# Side-chain changes in a helical minibinder against a GntR family regulator

The starting design is a 66-residue minibinder whose second and third helices lie against a GntR family transcriptional regulator from Enterobacteriaceae, possibly a single domain of that protein. All structures and binding effects described here are computed, and none has been measured.

Target sequence: MEQILTKRRYFDIGLQIEELLYSGVFKAGERLPAERELSERFQTSRTTIREAIIMLELKGVVEVKQGAGTYFIDSLEKNQSKSALALLRHWPL

Starting design: MSAMERFDRISAELIEEYGEDAEDVVPMSMELIRELGLSDEEIDRLARRVTRVVRRFAAERAAAQQ

Modelled complex:
Amino acid sequence: MEQILTKRRYFDIGLQIEELLYSGVFKAGERLPAERELSERFQTSRTTIREAIIMLELKGVVEVKQGAGTYFIDSLEKNQSKSALALLRHWPL
Amino acid sequence: MSAMERFDRISAELIEEYGEDAEDVVPMSMELIRELGLSDEEIDRLARRVTRVVRRFAAERAAAQQ
């Protein structure tokens, strides 16, 4: 059927990137690593990384500034879970 | 008008105005609505973010042609 199998690779990778961003390594306003570095870290294509970043931009997790890079928008409350499963429903203002 | 109706209207306008740049983003946004079960408020926020992303793609395309 089309339930779980309709997920695309960018969706899973995007959630993994979001989990990394909220892991405590990044602070609000910090610039993300370049696409090439992310593709190496997550062992996927740059196209998949690009799509994952678009997803995160649509979720409001990052902001892309043309010519400047991609920036982390930390909107998670201090008490909220940072696991990939909990972040699935995270949809910041 | 419902949030989904507003989203559909904005999406159609973006596709008509921006063509490929909107078509690269709108289907993903529809998938996110369906898969995550977004609330009305979240759909309205998504519409604004889709608009912003599409306009950025169009600006990047214009810059690349120069």

The binder's helix 2 covers a largely nonpolar surface formed by the target's Tyr10, Phe11, Ile54, Met55 and Leu58. Helix 3 runs from the target's Trp91 and Leu93, in its C-terminal loop, past Leu58 and Glu57 to Val64 and Gln66. Mutations always refer to the binder, and each design is compared with the parent sequence, the best found up to that point.

## 1. Arg45Pro

Arg45, in helix 3, rests against the target's Leu93. With proline there, predicted affinity stays about level, and the parent sequence is kept. The contact disappears and the binder shifts, bringing its Leu32 and Leu36 against the target's Lys59. Although proline usually strains a helix, the model accommodates it, suggesting that the Leu93 contact is dispensable.

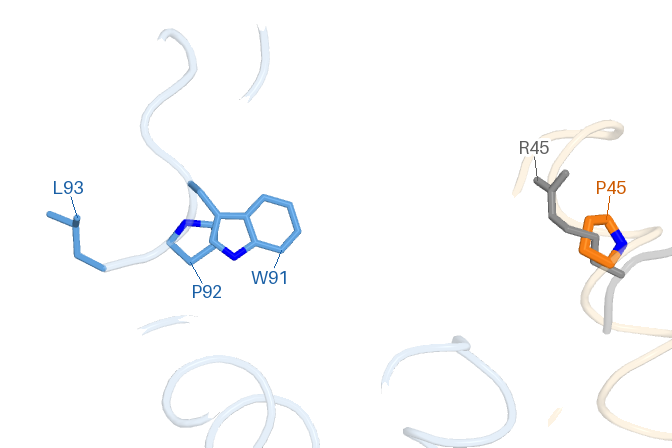
Arg45Pro near the target's Trp91, Pro92 and Leu93, with the old side chain gray, the new one orange and target residues blue, as in all close-ups. Throughout, dashed lines are the polar contacts of just the one model drawn; the text follows the consensus of the predictions, so the two can differ.

## 2. Met28Lys, Glu31Leu, Gly37Pro and Arg56Asp

Met28 lies among the target's Tyr10, Glu51, Ile54, Met55 and Leu58, and Glu31 hydrogen-bonds to Tyr10. Gly37, in a loop, has no lasting contact, while Arg56 pairs with the target's Glu57 and touches Val64. The combination is predicted to be strongly unfavorable, and no reliable complex emerges. Burying lysine in a nonpolar patch and facing glutamate with aspartate are both plausible causes.

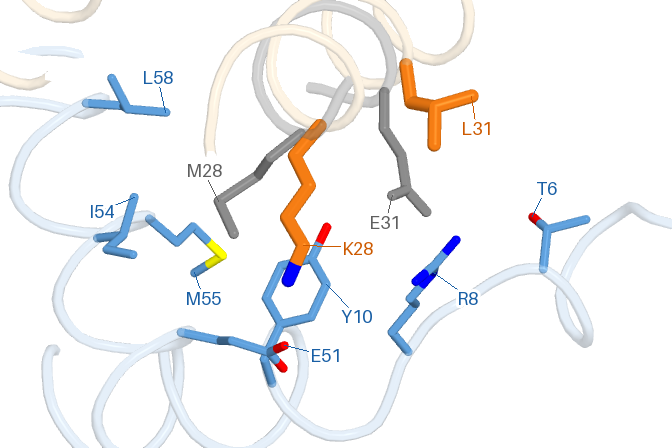
Met28Lys and Glu31Leu, laid onto the parent's pose, with the target's Tyr10, Glu51, Ile54, Met55 and Leu58.

## 3. Glu42Asp

Glu42, early in helix 3, lies against the target's Trp91. Shortening it to aspartate leaves modelled binding essentially unchanged, and the mutation is not adopted. Asp42 still reaches Trp91 and carries the same charge, so the extra methylene appears to matter little.

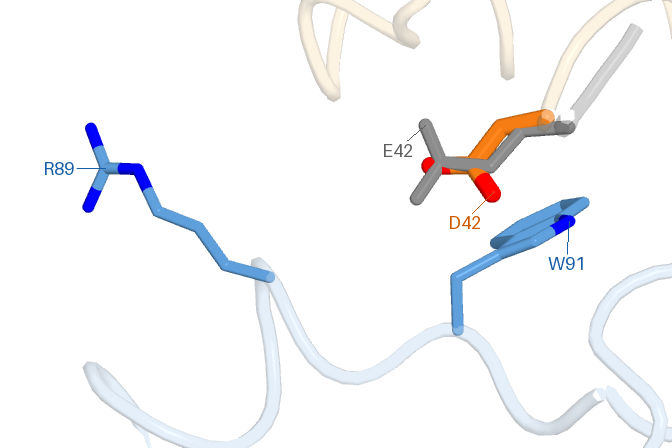
Glu42Asp beside the target's Arg89 and Trp91.

## 4. Arg49Leu

Arg49, in helix 3, hydrogen-bonds to the backbone of the target's Leu58, Lys59, Pro92 and Leu93, and also touches Leu58 and Gly60. Predicted affinity falls sharply with leucine, which retains only the Leu58 contact. The guanidinium group probably anchors the binder by bridging carbonyls at the end of a target helix and in the C-terminal loop, something a hydrocarbon side chain cannot do.

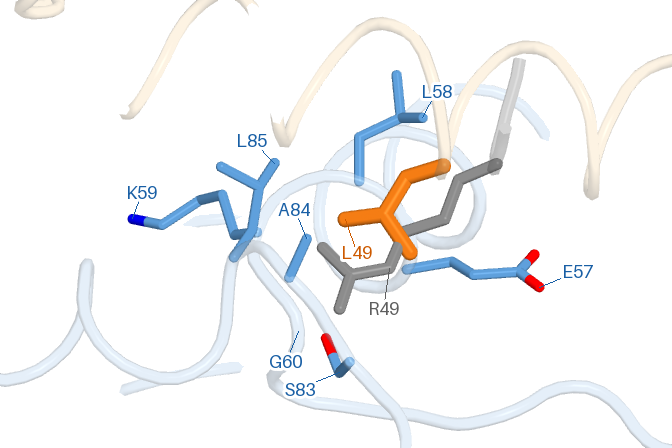
Arg49Leu with the target's Glu57, Leu58, Lys59 and Gly60.

## 5. Leu32Ile, Leu36Glu, Val53Ile and Phe57Leu

In helix 2, Leu32 contacts the target's Phe11, Met55, Leu58 and Trp91, and Leu36 contacts Leu88 and Trp91. In helix 3, Val53 meets the target's Glu57 and Phe57 meets Ile54. The computed effect is unfavorable. In a shifted pose, Ile32 touches only Leu58 and Lys59, and Glu36 forms a salt bridge with Lys59. Ile53 adds Leu58, and Leu57 keeps Ile54. These gains apparently fail to repay the nonpolar contact lost around Phe11, Met55 and Trp91.

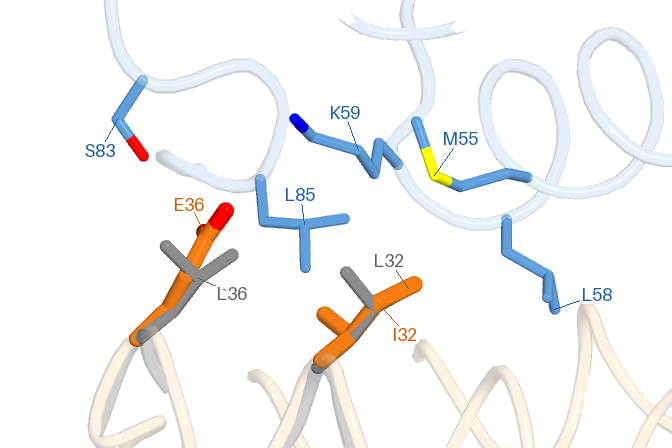
Leu32Ile and Leu36Glu, with the old binder laid onto the new pose, near the target's Met55, Leu58 and Lys59.

## 6. Val25Leu, Glu35Thr, Leu38Trp and Glu42Ile

Val25 sits against the target's Leu58, Glu35 hydrogen-bonds to Thr6, and both the loop residue Leu38 and Glu42 touch Trp91. Together the mutations are predicted to weaken binding. Leu25 only grazes the target, Thr35 and Ile42 lose contact, and Trp38 meets Lys59 as the binder moves. The bulkier loop residue may displace the binder from Trp91, although its effect is not isolated.

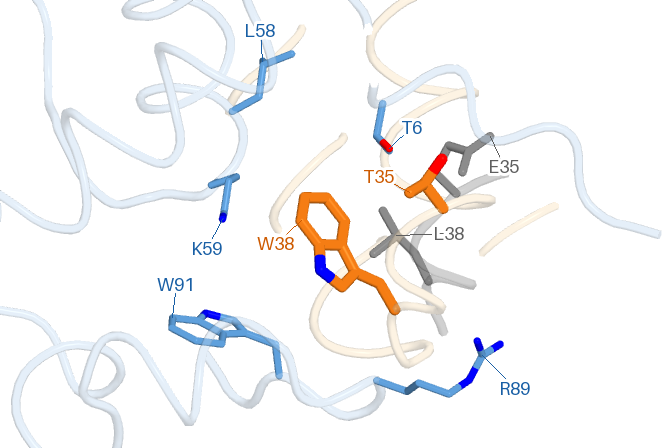
Glu35Thr and Leu38Trp with the target's Thr6, Lys59 and Trp91.

## 7. Val25Glu

Here the valine that meets the target's Leu58 is changed alone. Predicted affinity goes down. Glu25 merely brushes Ile54 and Leu58, and a carboxylate is probably costly beside this nonpolar surface. Leucine also made poor contact from this position, so valine's compact shape may matter as well as its hydrophobicity.

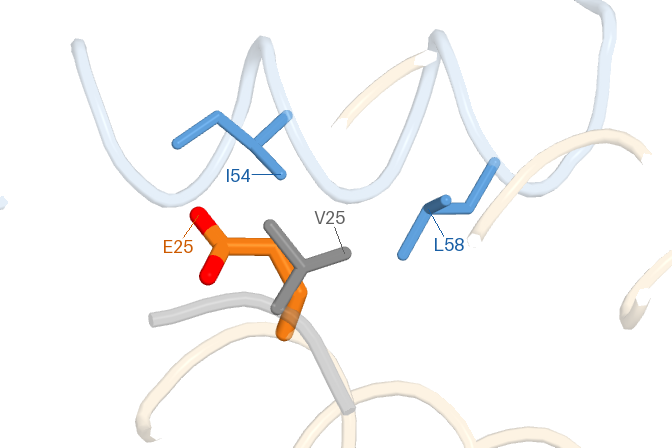
Val25Glu beside the target's Ile54 and Leu58.

## 8. Met28Ile

Met28 occupies the patch formed by the target's Tyr10, Glu51, Ile54, Met55 and Leu58. Isoleucine is predicted to be favorable, and this design becomes the parent sequence. Ile28 keeps the same neighbors. The binder's Glu31 and Glu35 now reach the target's Phe11 and its Leu32 reaches Lys59, although the hydrogen bond to Tyr10 is lost. A shorter, less flexible nonpolar side chain may let helix 2 settle more snugly.

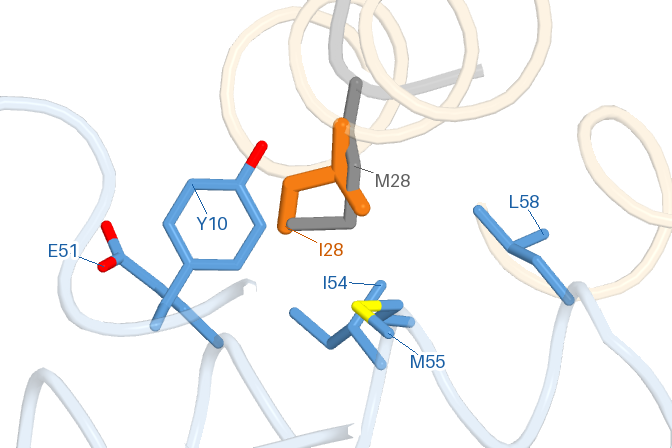
Met28Ile among the target's Tyr10, Glu51, Ile54, Met55 and Leu58.

## 9. Leu36Ile

In the new parent sequence, Leu36 touches the target's Leu88, Arg89 and Trp91 and makes a backbone hydrogen bond to Arg89. Isoleucine leaves predicted binding much as it was and is not retained. It preserves everything except the packing against Arg89, so either isomer seems adequate.

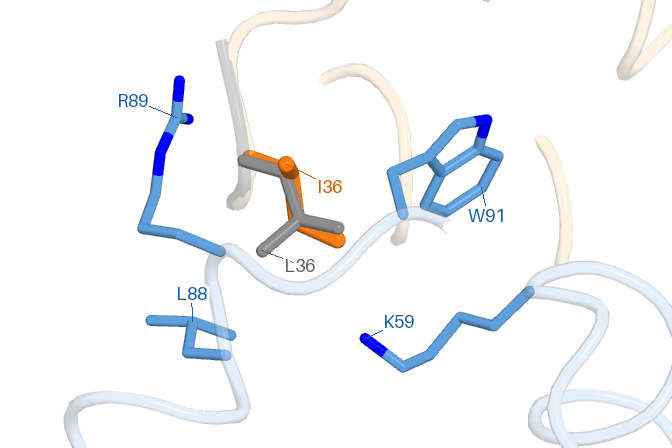
Leu36Ile with the target's Leu88, Arg89 and Trp91.

## 10. Val25Ala, Glu35Leu, Arg56Tyr and Glu60Leu

Val25 contacts the target's Leu58, while Glu35 now pairs with Arg8 and touches Phe11. Arg56 pairs with the target's Glu57 beside Val64, and Glu60 meets Gln66. Computed affinity drops steeply. Ala25 scarcely reaches the target, while Leu35 and Leu60 keep Phe11 and Gln66 respectively. Tyr56 hydrogen-bonds to the backbone of Val64 and Gln66, but both salt bridges are gone, and the binder's Asp24 approaches the target's like-charged Glu51. Poorer electrostatics probably contribute.

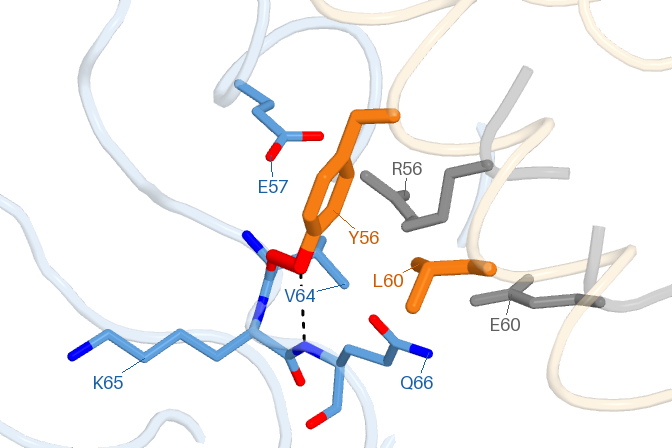
Arg56Tyr and Glu60Leu with the target's Glu57, Val64, Lys65 and Gln66.

## 11. Pro27Lys, Leu32Phe, Arg45Phe and Phe57His

Pro27 lightly brushes the target's Tyr10, and Leu32 contacts Phe11, Met55, Leu58, Lys59 and Trp91. Arg45 meets the target's Leu93, and Phe57 meets Ile54. The set is predicted to be highly unfavorable. Lys27 gains a salt bridge to the target's Glu51, His57 hydrogen-bonds to Glu57, and Phe45 moves to Ala84 and Leu85. However, the pose changes, and both Ile28 and Phe32 lose the target's Leu58. Disrupted central packing seems to outweigh the new polar contacts.

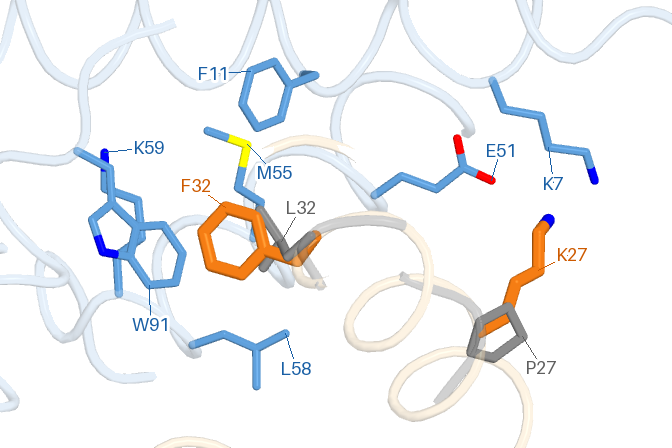
Leu32Phe and Pro27Lys, with the old binder laid onto the new pose, near the target's Phe11, Glu51, Met55 and Leu58.

## 12. Ile10Leu, Ser29Ala, Glu31Asp and Leu46Val

The binder's Ile10, in helix 1, has no persistent target contact, and Ser29 only skims the target's Leu58. Glu31 pairs with Arg8 and touches Tyr10 and Phe11, while Leu46 contacts Leu58 and Trp91. These mutations are predicted to strengthen binding, and all four enter the parent sequence. Asp31 gives up Arg8 but hydrogen-bonds to Tyr10, and Val46 keeps only Trp91. Leu10 and Ala29 add no contacts, though both favor helix formation and might stabilize the binder. No single mutation can be credited.

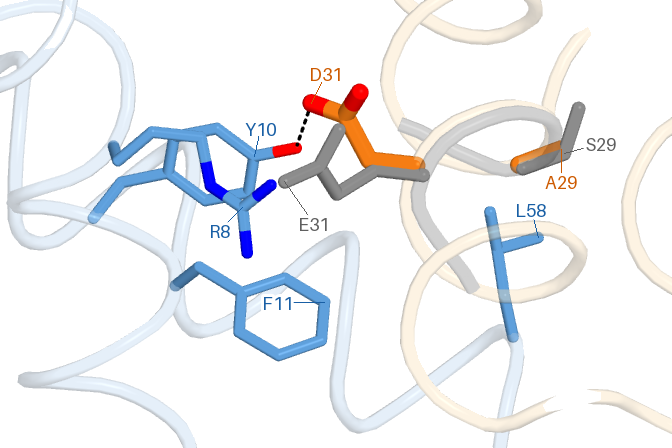
Glu31Asp and Ser29Ala with the target's Arg8, Tyr10, Phe11 and Leu58.

## 13. Asp24Arg

Asp24, in helix 2, makes only marginal contact with the target's Ile54. Predicted affinity is flat after the charge reversal, so aspartate stays. Arg24 is equally peripheral and forms no salt bridge, which probably explains the indifference.

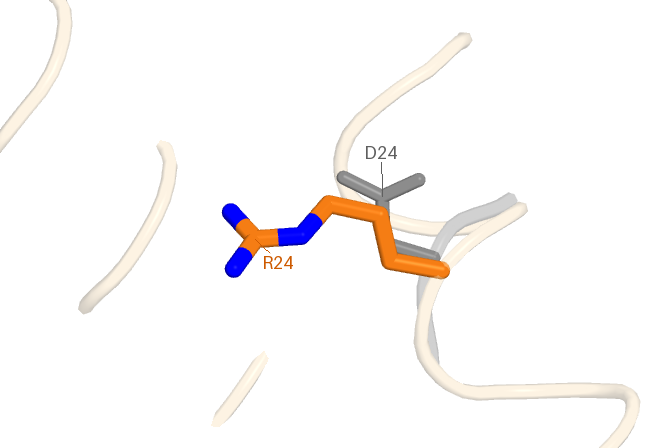
Asp24Arg, with no target residue close enough to be drawn.

## 14. Val25Glu, Leu32Ala, Phe57Trp and Glu60Leu

Val25 touches the target's Leu58, and Leu32 spans Phe11, Met55, Leu58 and Lys59. Phe57 and Glu60 meet the target's Ile54 and Gln66 respectively. The modelled effect is severely unfavorable, and the binder cannot be placed with confidence. Val25Glu was already a predicted liability alone, and trimming Leu32 to alanine plausibly adds a cavity in the interface.

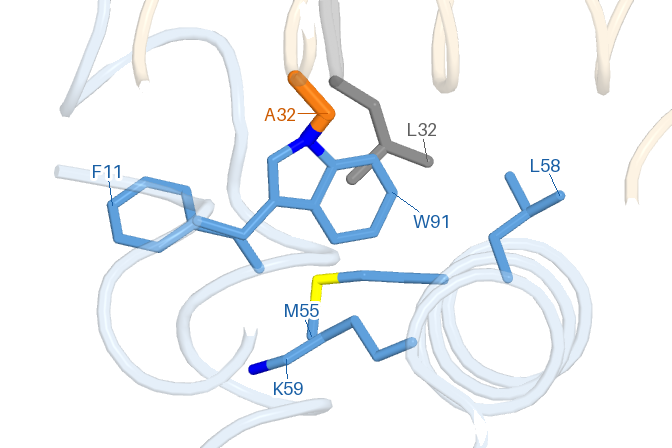
Leu32Ala with the target's Phe11, Met55, Leu58, Lys59 and Trp91.

## 15. Glu60Arg

Glu60, late in helix 3, lies against the target's Gln66. Arginine leaves computed binding about the same and is not carried forward. Its contact with Gln66 is faint, suggesting that this edge of the interface contributes little.

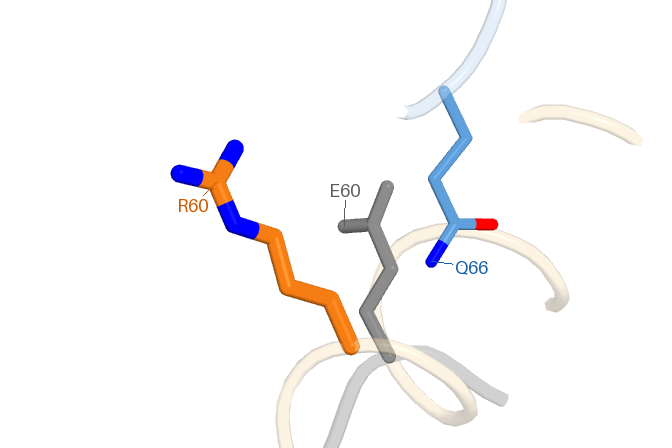
Glu60Arg beside the target's Gln66.

## 16. Leu38Tyr

Leu38, in the loop between helices 2 and 3, rests on the target's Trp91. Predicted affinity is far lower with tyrosine. Tyr38 hydrogen-bonds to the backbone of Trp91 and touches Leu93, but the binder shifts. Its Arg49 loses both packing and hydrogen bonding with the target's Leu58, and its Glu17 approaches the target's Glu57. As with tryptophan earlier, a large ring here seems to pull the interface out of register.

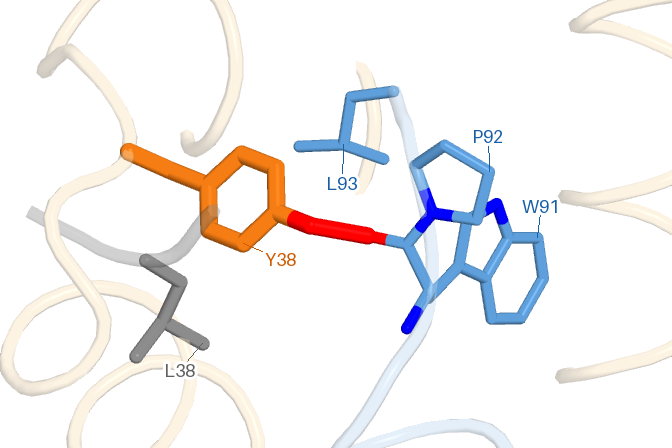
Leu38Tyr, with the old binder laid onto the new pose, near the target's Trp91, Pro92 and Leu93.

## 17. Glu60Lys

The glutamate beside the target's Gln66 now becomes lysine. No appreciable effect is predicted, and the parent sequence stands. Like arginine, lysine hardly reaches Gln66. The binder's Leu36, Leu38 and Glu42 also lose the target's Trp91. The local change does not explain this distant loss, but it suggests that those contacts are loose.

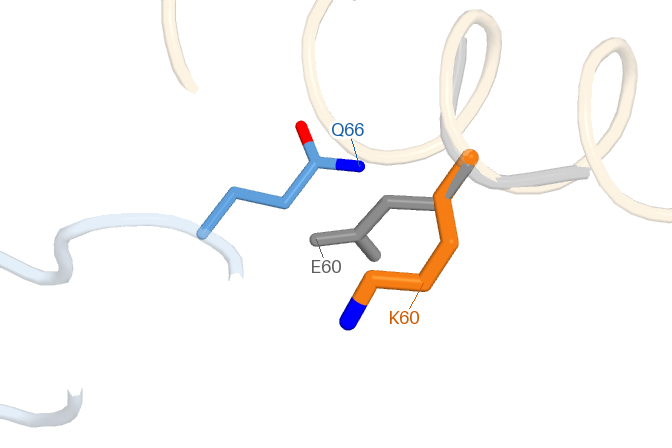
Glu60Lys, with the old binder laid onto the new pose, beside the target's Gln66.

## 18. Leu32Asn, Glu35Ser, Leu38Val and Arg45Tyr

Leu32 covers the target's Phe11, Met55, Leu58 and Lys59, and Glu35 pairs with Arg8 beside Phe11. Leu38 and Arg45 touch Trp91 and Leu93 respectively. The mutations are predicted to weaken binding greatly, leaving no dependable model of the complex. A polar amide on the nonpolar patch and removal of the Arg8 salt bridge are likely contributors.

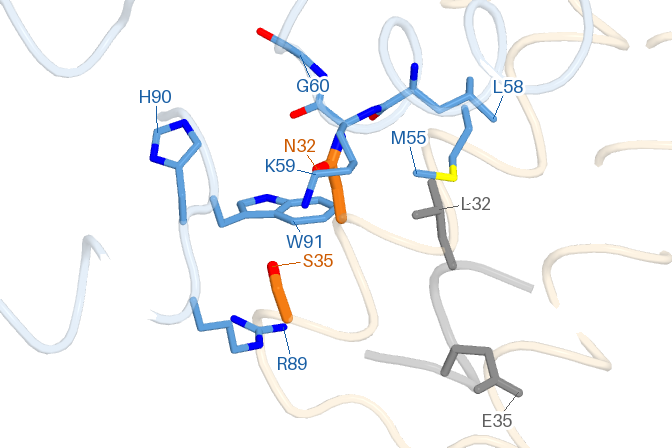
Leu32Asn and Glu35Ser, laid onto the parent's pose, with the target's Met55, Leu58, Lys59 and Trp91.

## 19. Ile28Phe, Asp31Phe, Arg45Phe and Val46Gln

Ile28 fills the patch around the target's Ile54, Met55 and Leu58, and Asp31 hydrogen-bonds to Tyr10 beside Phe11. Arg45 meets Leu93, and Val46 meets Trp91. Predicted affinity drops markedly, and the binder's placement becomes uncertain. Phenyl rings on successive turns of helix 2 may crowd the surface, while Gln46 introduces polarity at a formerly nonpolar contact.

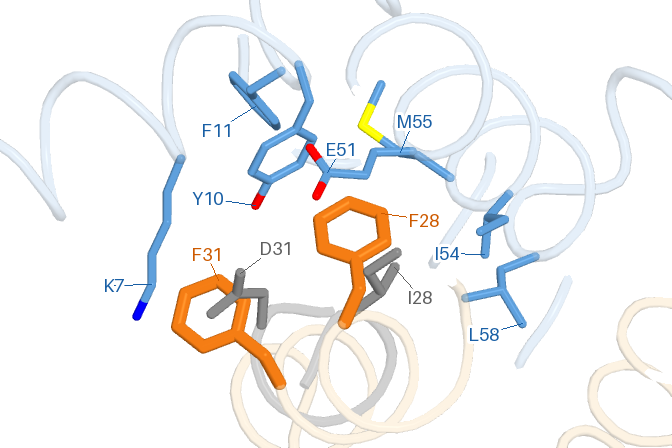
Ile28Phe and Asp31Phe with the target's Tyr10, Phe11, Ile54, Met55 and Leu58.

## The resulting design and what the predictions favor

Design 12 is the best overall, carrying Ile10Leu, Met28Ile, Ser29Ala, Glu31Asp and Leu46Val. Its interface is modelled with confidence, and it is predicted to bind far better than the starting design.

Final sequence: MSAMERFDRLSAELIEEYGEDAEDVVPIAMDLIRELGLSDEEIDRVARRVTRVVRRFAAERAAAQQ

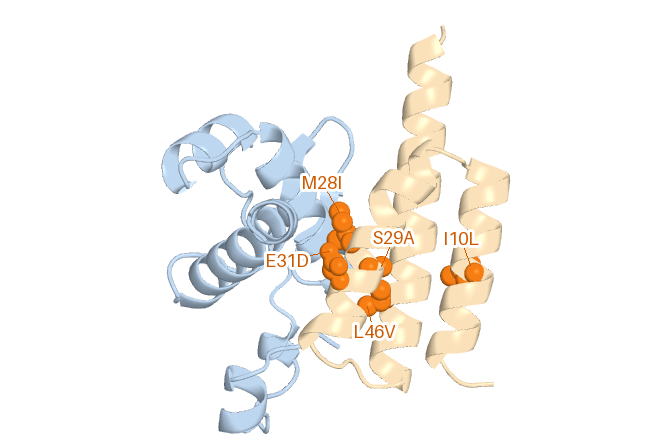
The final complex, with the target pale blue, the binder pale orange and side chains that differ from the start shown as orange spheres.

The predictions favor compact aliphatic side chains over the target's Phe11, Ile54, Met55 and Leu58, supplied by the binder's Val25, Ile28 and Leu32. Single mutations support the choices at positions 25 and 28, whereas Leu32 is only ever replaced in combination. They also favor arginine at binder position 49, bonded to the target backbone at Leu58, Lys59 and Leu93, and leucine over an aromatic ring at position 38.

Around this center, the favored design pairs its Asp31 with the target's Tyr10, Glu35 with Arg8, and Arg56 with Glu57, although their separate contributions are unresolved. Binder positions 24, 36, 42, 45 and 60 tolerate the single mutations tried, without predicted gain. The changes to avoid, on this computed evidence, are charge or excess bulk on the nonpolar patch, large rings at position 38, and new peripheral contacts that come at the expense of the hold on the target's Leu58.